Student: The target is the UPF0248 protein HZB03_02475 from a Candidatus Woesearchaeota archaeon, with this sequence: MQPIRELLSKIMWDPNENPELYSIFYLDRIKNKLAEVTFEDIISISENFMLITHDDEQVDIPLHRVREVRCEGKLIWQRPKSEMD

The starting design is a 94-residue minibinder: SNLSLRELKRKMRKNMRRQFNRLLKLVKDPEERERYLRFMERATEEMFEMGERLYEMGVSIDSISELFIAFMSLMMEVVAEEIRRRRRRRRRRQ

Modelled complex:
Amino acid sequence: MQPIRELLSKIMWDPNENPELYSIFYLDRIKNKLAEVTFEDIISISENFMLITHDDEQVDIPLHRVREVRCEGKLIWQRPKSEMD
Amino acid sequence: SNLSLRELKRKMRKNMRRQFNRLLKLVKDPEERERYLRFMERATEEMFEMGERLYEMGVSIDSISELFIAFMSLMMEVVAEEIRRRRRRRRRRQ
């Protein structure tokens, strides 16, 4: 399985990718539900976090909370159940 | 690969501009923001020169592209951390 950081970096930087086609779903620990972010709102990706813009504020989302990545609605990456917590 | 080296460089420059402009909106001082952008543009051109040397040695466009992706990802991480560190220092002074 490809590490999530490598996948997100590839989508962001690879000249053959179109980031506009992708959505990222992560666990919102407060609401205990999946939240969606698109690459338009991702500022940077580090080893353990993605920095996103939400309502004009910057929020660090731990990469281990990312559950799914979809391309044009189709699931292309999913966190294995053994790593979900 | 469907890309020539020239096209790879053009697209990477576009991606660099897009991502670092987003990051640099966190820098409120326009002069500081411009200095970061000039630094990133220079670093990108140096990366391209390395890619040209590799191409002359026979390295594939696909491998050069992977190198560019890794370089930009790491550079973004480094610059973003520096920007965030400076924001923390300014808050302590205020």

How does it sit?

Tutor: Its first and third helices meet the target around W13, its N-terminal end covers target P15, and other side chains reach the target's strands. All structures and effects here are computed, with no experimental confirmation.

Student: The first step mutates the binder, M to W at position 76 and R to A at position 87. M76 packs against target W13 and S44, while R87 grazes Q58. Does this damage binding?

Tutor: It doesn't; predicted binding is stable, and the start remains the working design. W76 touches only target W13 and A87 makes no lasting contact, so the larger ring seems to add little.

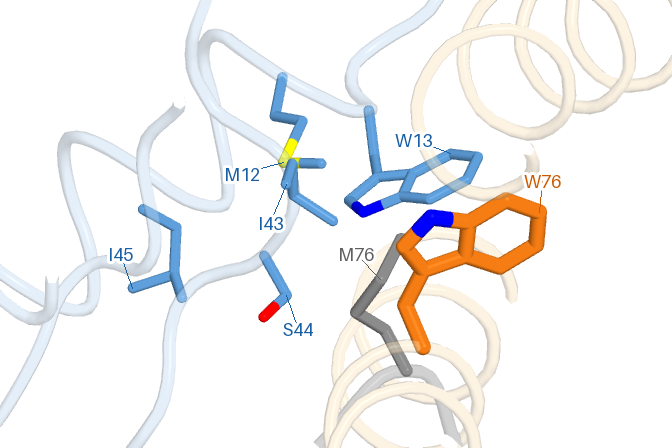
M to W at position 76 near target W13 and S44, with the old side chain gray, the new one orange and target residues blue. These views use one predicted model apiece and draw its polar contacts as dashes; the text goes by what most predictions agree on, which may be fewer bonds.

Student: Take R to N at position 22 and L to E at position 26. R22 hydrogen-bonds to the target's F39 backbone and lies against E40; L26 touches target Q58. Is the complex stronger or weaker?

Tutor: Much weaker, and the prediction settles on no reliable pose. Losing arginine's reach or leucine's nonpolar surface could be responsible.

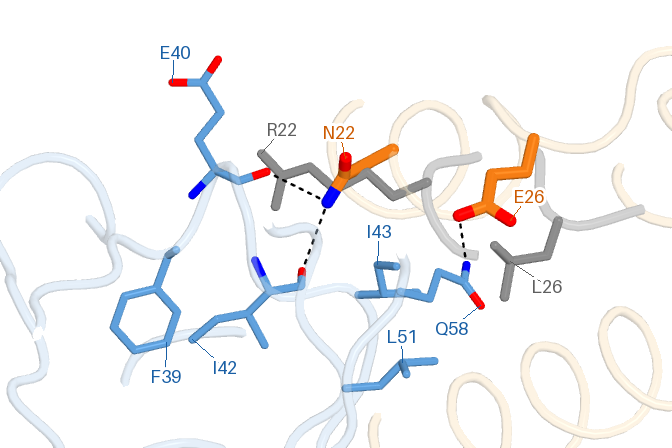
R to N at position 22 and L to E at position 26, near target F39, E40 and Q58.

Student: Consider N to Y at position 15 and R to Y at position 22. N15 rests on target W13 and bonds to its backbone; R22 bonds to F39's. Is affinity gained or lost?

Tutor: A large loss is predicted, again with an uncertain pose. Both steps that replace R22 fare badly, suggesting it matters, though neither isolates it.

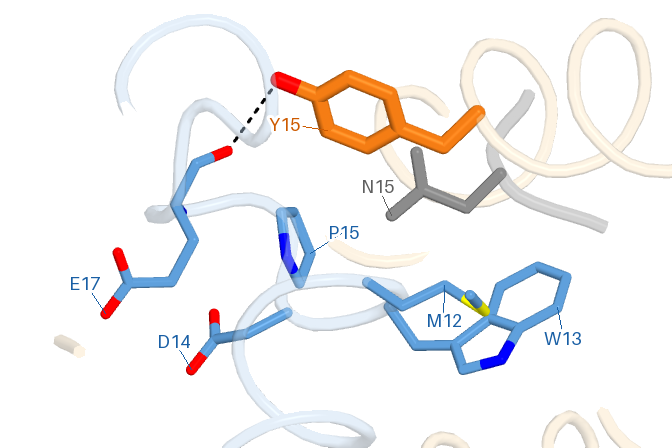
N to Y at position 15, near target M12, W13 and P15.

Student: R18 and E77 hydrogen-bond to the target backbone at M12 and E47, respectively. How favourable is binding with R to S at position 18 and E to D at position 77?

Tutor: Computed favourability drops sharply. S18 loses contact and D77 only touches target S46. Both appear too short for the old bonds, but the cause remains uncertain.

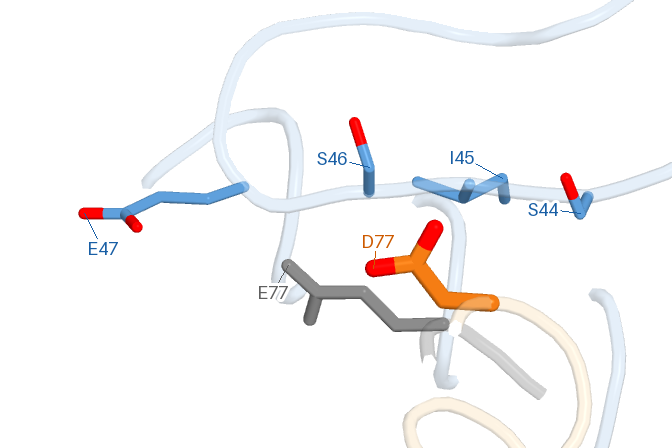
E to D at position 77, near target S46 and E47.

Student: M16 grazes target W13, and S73 hydrogen-bonds to target S9. After M to N at position 16 and S to R at position 73, does binding go down?

Tutor: Yes, steeply, in the prediction. N16 still grazes the tryptophan, but R73 trades serine's bond for a positive charge beside target R5, a likely repulsion.

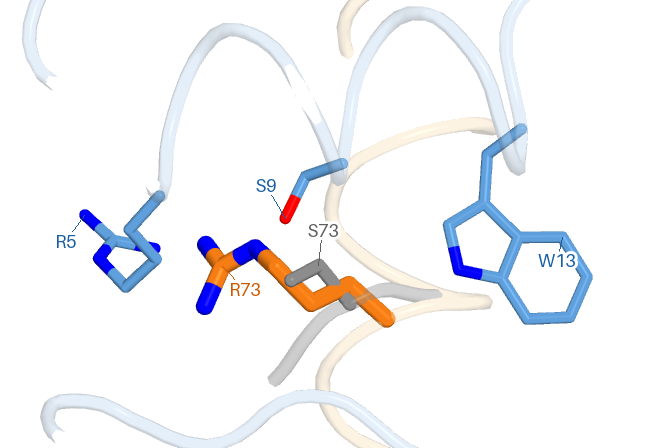
S to R at position 73, near target R5 and S9.

Student: L3 lies on target P15, and I69 on W13 and D14. Do L to M at position 3 and I to V at position 69 harm binding?

Tutor: They don't; predicted binding improves, making this the working design. Both residues keep the same partners, so the contacts don't explain the gain.

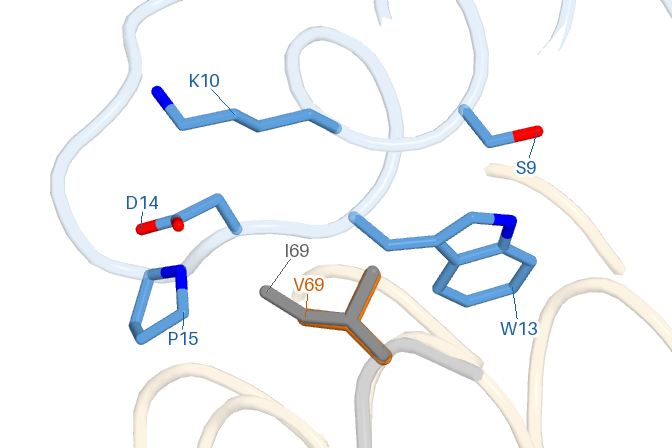
I to V at position 69, near target W13 and D14.

Student: L26 meets target Q58, and S65 brushes P15. Do L to D at position 26 and S to M at position 65 strengthen or weaken the complex?

Tutor: They weaken the modelled complex greatly. M65 gains packing on target D14 and P15, while D26 almost loses Q58. As with glutamate, an acid may suit position 26 poorly.

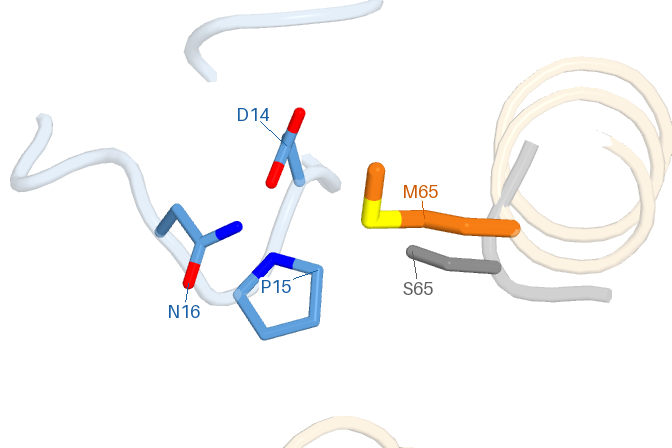
S to M at position 65, near target D14 and P15.

Student: T44 makes no lasting contact; R84 touches target L51 and forms a salt bridge with D60. Which way does affinity move with T to V at position 44 and R to L at position 84?

Tutor: It is predicted to fall. V44 stays off the interface. L84 still touches target L51 but cannot pair with D60, the probable cost.

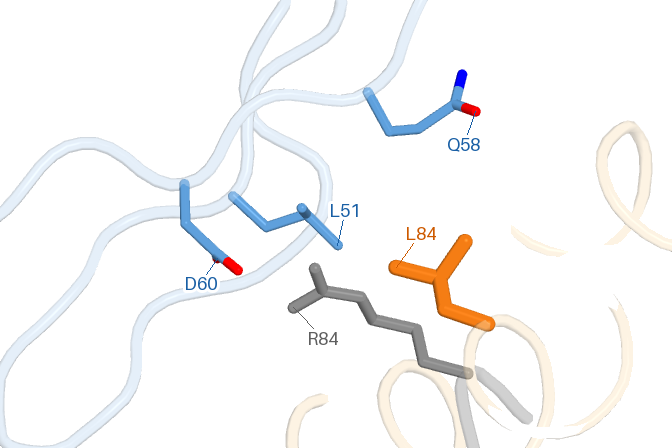
R to L at position 84, near target L51 and D60.

Student: L74 has no regular partner, while E77 touches target S46 and bonds to E47's backbone. How do L to D at position 74 and E to A at position 77 affect favourability?

Tutor: It rises in the prediction, and this becomes the working design. D74 forms a salt bridge with target R5, which binder S73 now also bonds to. A77 keeps target S46. The charge pairing plausibly helps, and the old backbone bond looks dispensable.

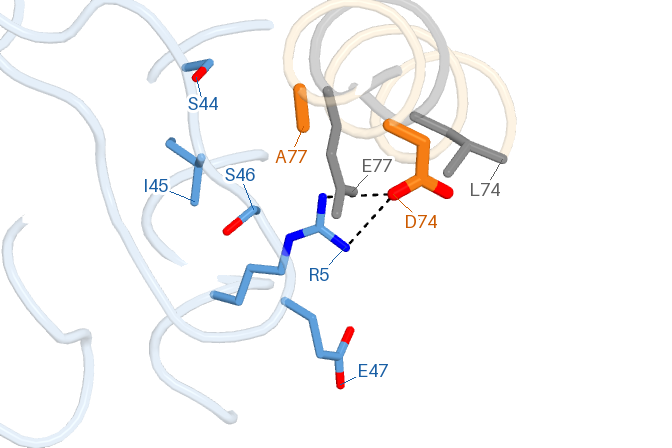
L to D at position 74 and E to A at position 77, near target R5 and S46.

Student: N15 now bonds to the target's M12 backbone, and A80 brushes S44 and L51. Does binding decline after N to I at position 15 and A to H at position 80?

Tutor: Yes, predicted binding declines. H80 bonds to target S44 and D60 and packs widely, but I15 merely rests on W13, without a hydrogen bond. That loss, or crowding by histidine, may outweigh the added contacts.

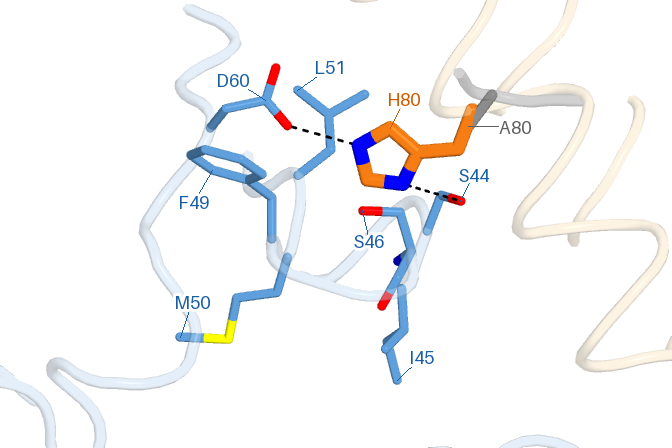
A to H at position 80, near target S44, L51 and D60, with the old binder overlaid on the new pose.

Student: L26 now packs against target I43 and Q58, and A77 against S46. Are L to Q at position 26 and A to G at position 77 damaging?

Tutor: They are; predicted binding suffers badly. Q26 hydrogen-bonds to target Q58 but leaves I43, and G77 loses contact. Nonpolar packing probably matters more than that bond, and glycine may loosen the helix.

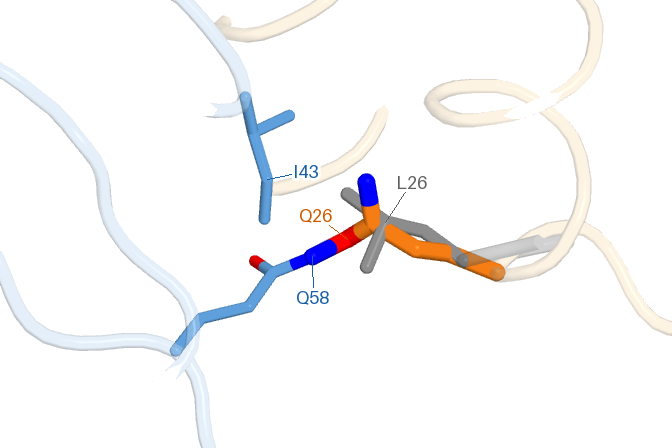
L to Q at position 26, near target I43 and Q58.

Student: K11 lies on target P15, and L26 on I43 and Q58. Do K to G at position 11 and L to M at position 26 tighten or loosen the complex?

Tutor: They tighten the predicted complex, giving a new working design. G11 hardly reaches target P15, but M26 keeps both partners and adds L51. Longer nonpolar reach is the likely benefit, though glycine's share is unknown.

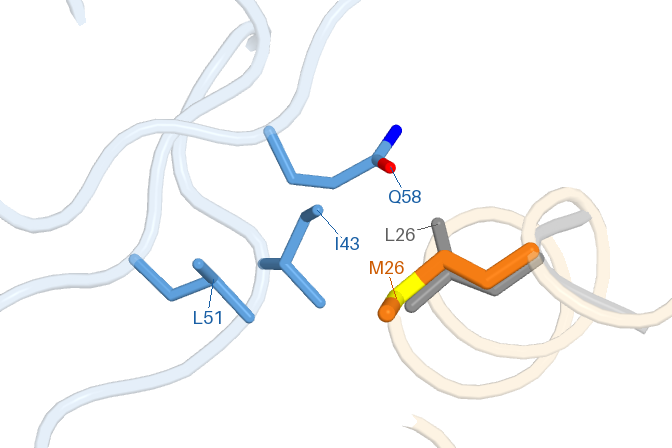
L to M at position 26, near target I43, L51 and Q58.

Student: M3 covers target P15, and L23 covers I43. Is affinity gained or lost with M to N at position 3 and L to A at position 23?

Tutor: Likely neither; predicted affinity holds, and the working design stays. N3 loses contact and A23 just brushes target I43, so neither original contact seems essential.

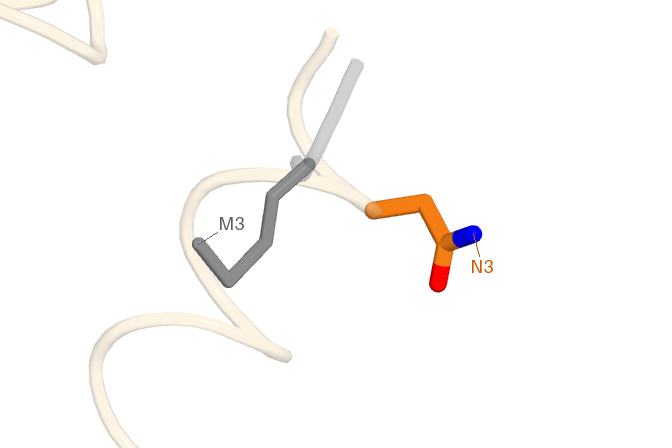
M to N at position 3, with the old binder overlaid on the new pose and no target residue near enough to draw.

Student: Binder M12 touches target W13 and P15; V69 touches S9, W13 and D14. What happens to favourability with M to Y at position 12 and V to E at position 69?

Tutor: The computed value hardly moves, so neither is kept. Y12 retains its partners. E69 meets target K10 but approaches the like-charged D14, and those effects may cancel.

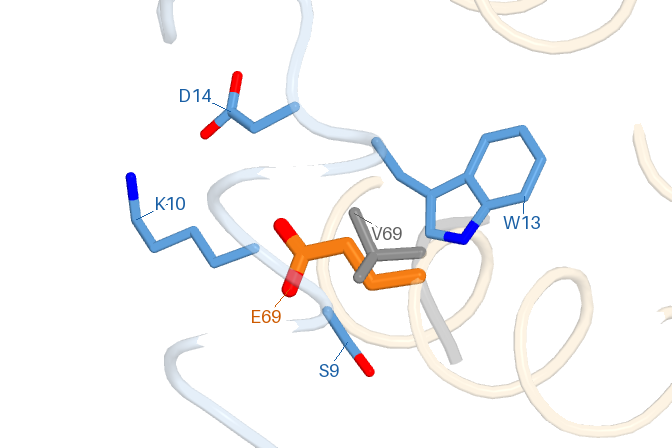
V to E at position 69, near target K10 and D14.

Student: With T44 off the interface and V69 on target S9, W13 and D14, does binding drop after T to V at position 44 and V to I at position 69?

Tutor: No, it is predicted to stay level, and the working design stands. I69 adds target K10, and V44 has no lasting partner. This hints that R84's replacement caused the earlier loss, and that valine alone doesn't explain the earlier gain.

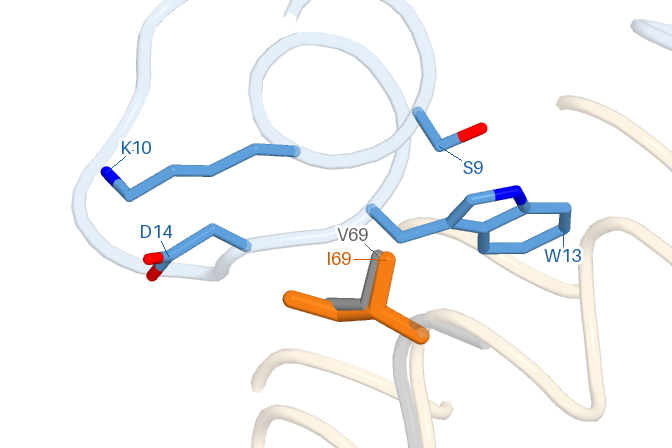
V to I at position 69, near target S9, K10, W13 and D14.

Student: M16 grazes target W13, and M72 packs against it. Do M to Q at position 16 and M to L at position 72 hurt binding?

Tutor: They don't; predicted binding is steady, and neither is adopted. Both keep their contacts, with leucine apparently supplying similar nonpolar surface.

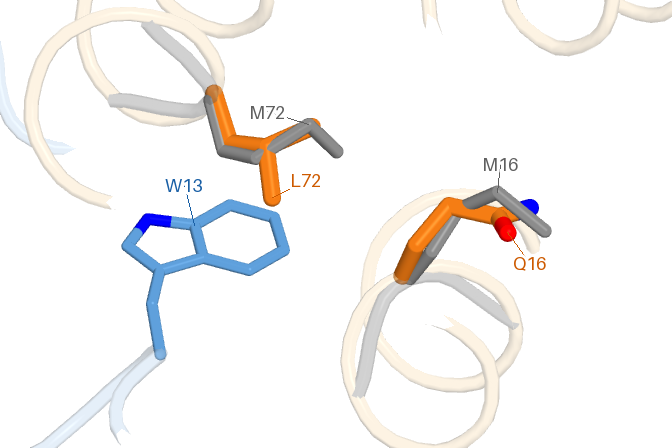
M to Q at position 16 and M to L at position 72, near target W13.

Student: Which design is best overall?

Tutor: The one carrying M3, G11, M26, V69, D74 and A77. It has a confidently modelled interface and far better predicted binding than the start: SNMSLRELKRGMRKNMRRQFNRLLKMVKDPEERERYLRFMERATEEMFEMGERLYEMGVSIDSISELFVAFMSDMMAVVAEEIRRRRRRRRRRQ

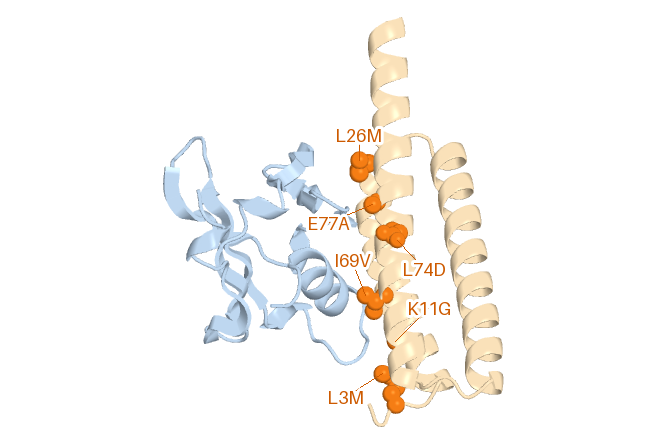
The final complex, with the target pale blue, the binder pale orange and mutated side chains as orange spheres.

Student: What does this target want from a binder?

Tutor: The predictions favor mostly nonpolar cover for target W13 and P15 from binder positions 8, 12, 69, 72 and 76, with some freedom of side chain. They favor a nonpolar residue at 26, particularly methionine, against target I43, L51 and Q58. Binder N15, R18, Q19 and R22 supply hydrogen bonds to the target backbone. Charges should complement, with binder D74 facing target R5 and binder R84 facing target D60, while 73 suits a small polar serine.

They disfavor acidic or polar residues at 26, arginine at 73, and replacing N15, R18, R22 or R84. Since mutations come in pairs, each of these preferences is an inference.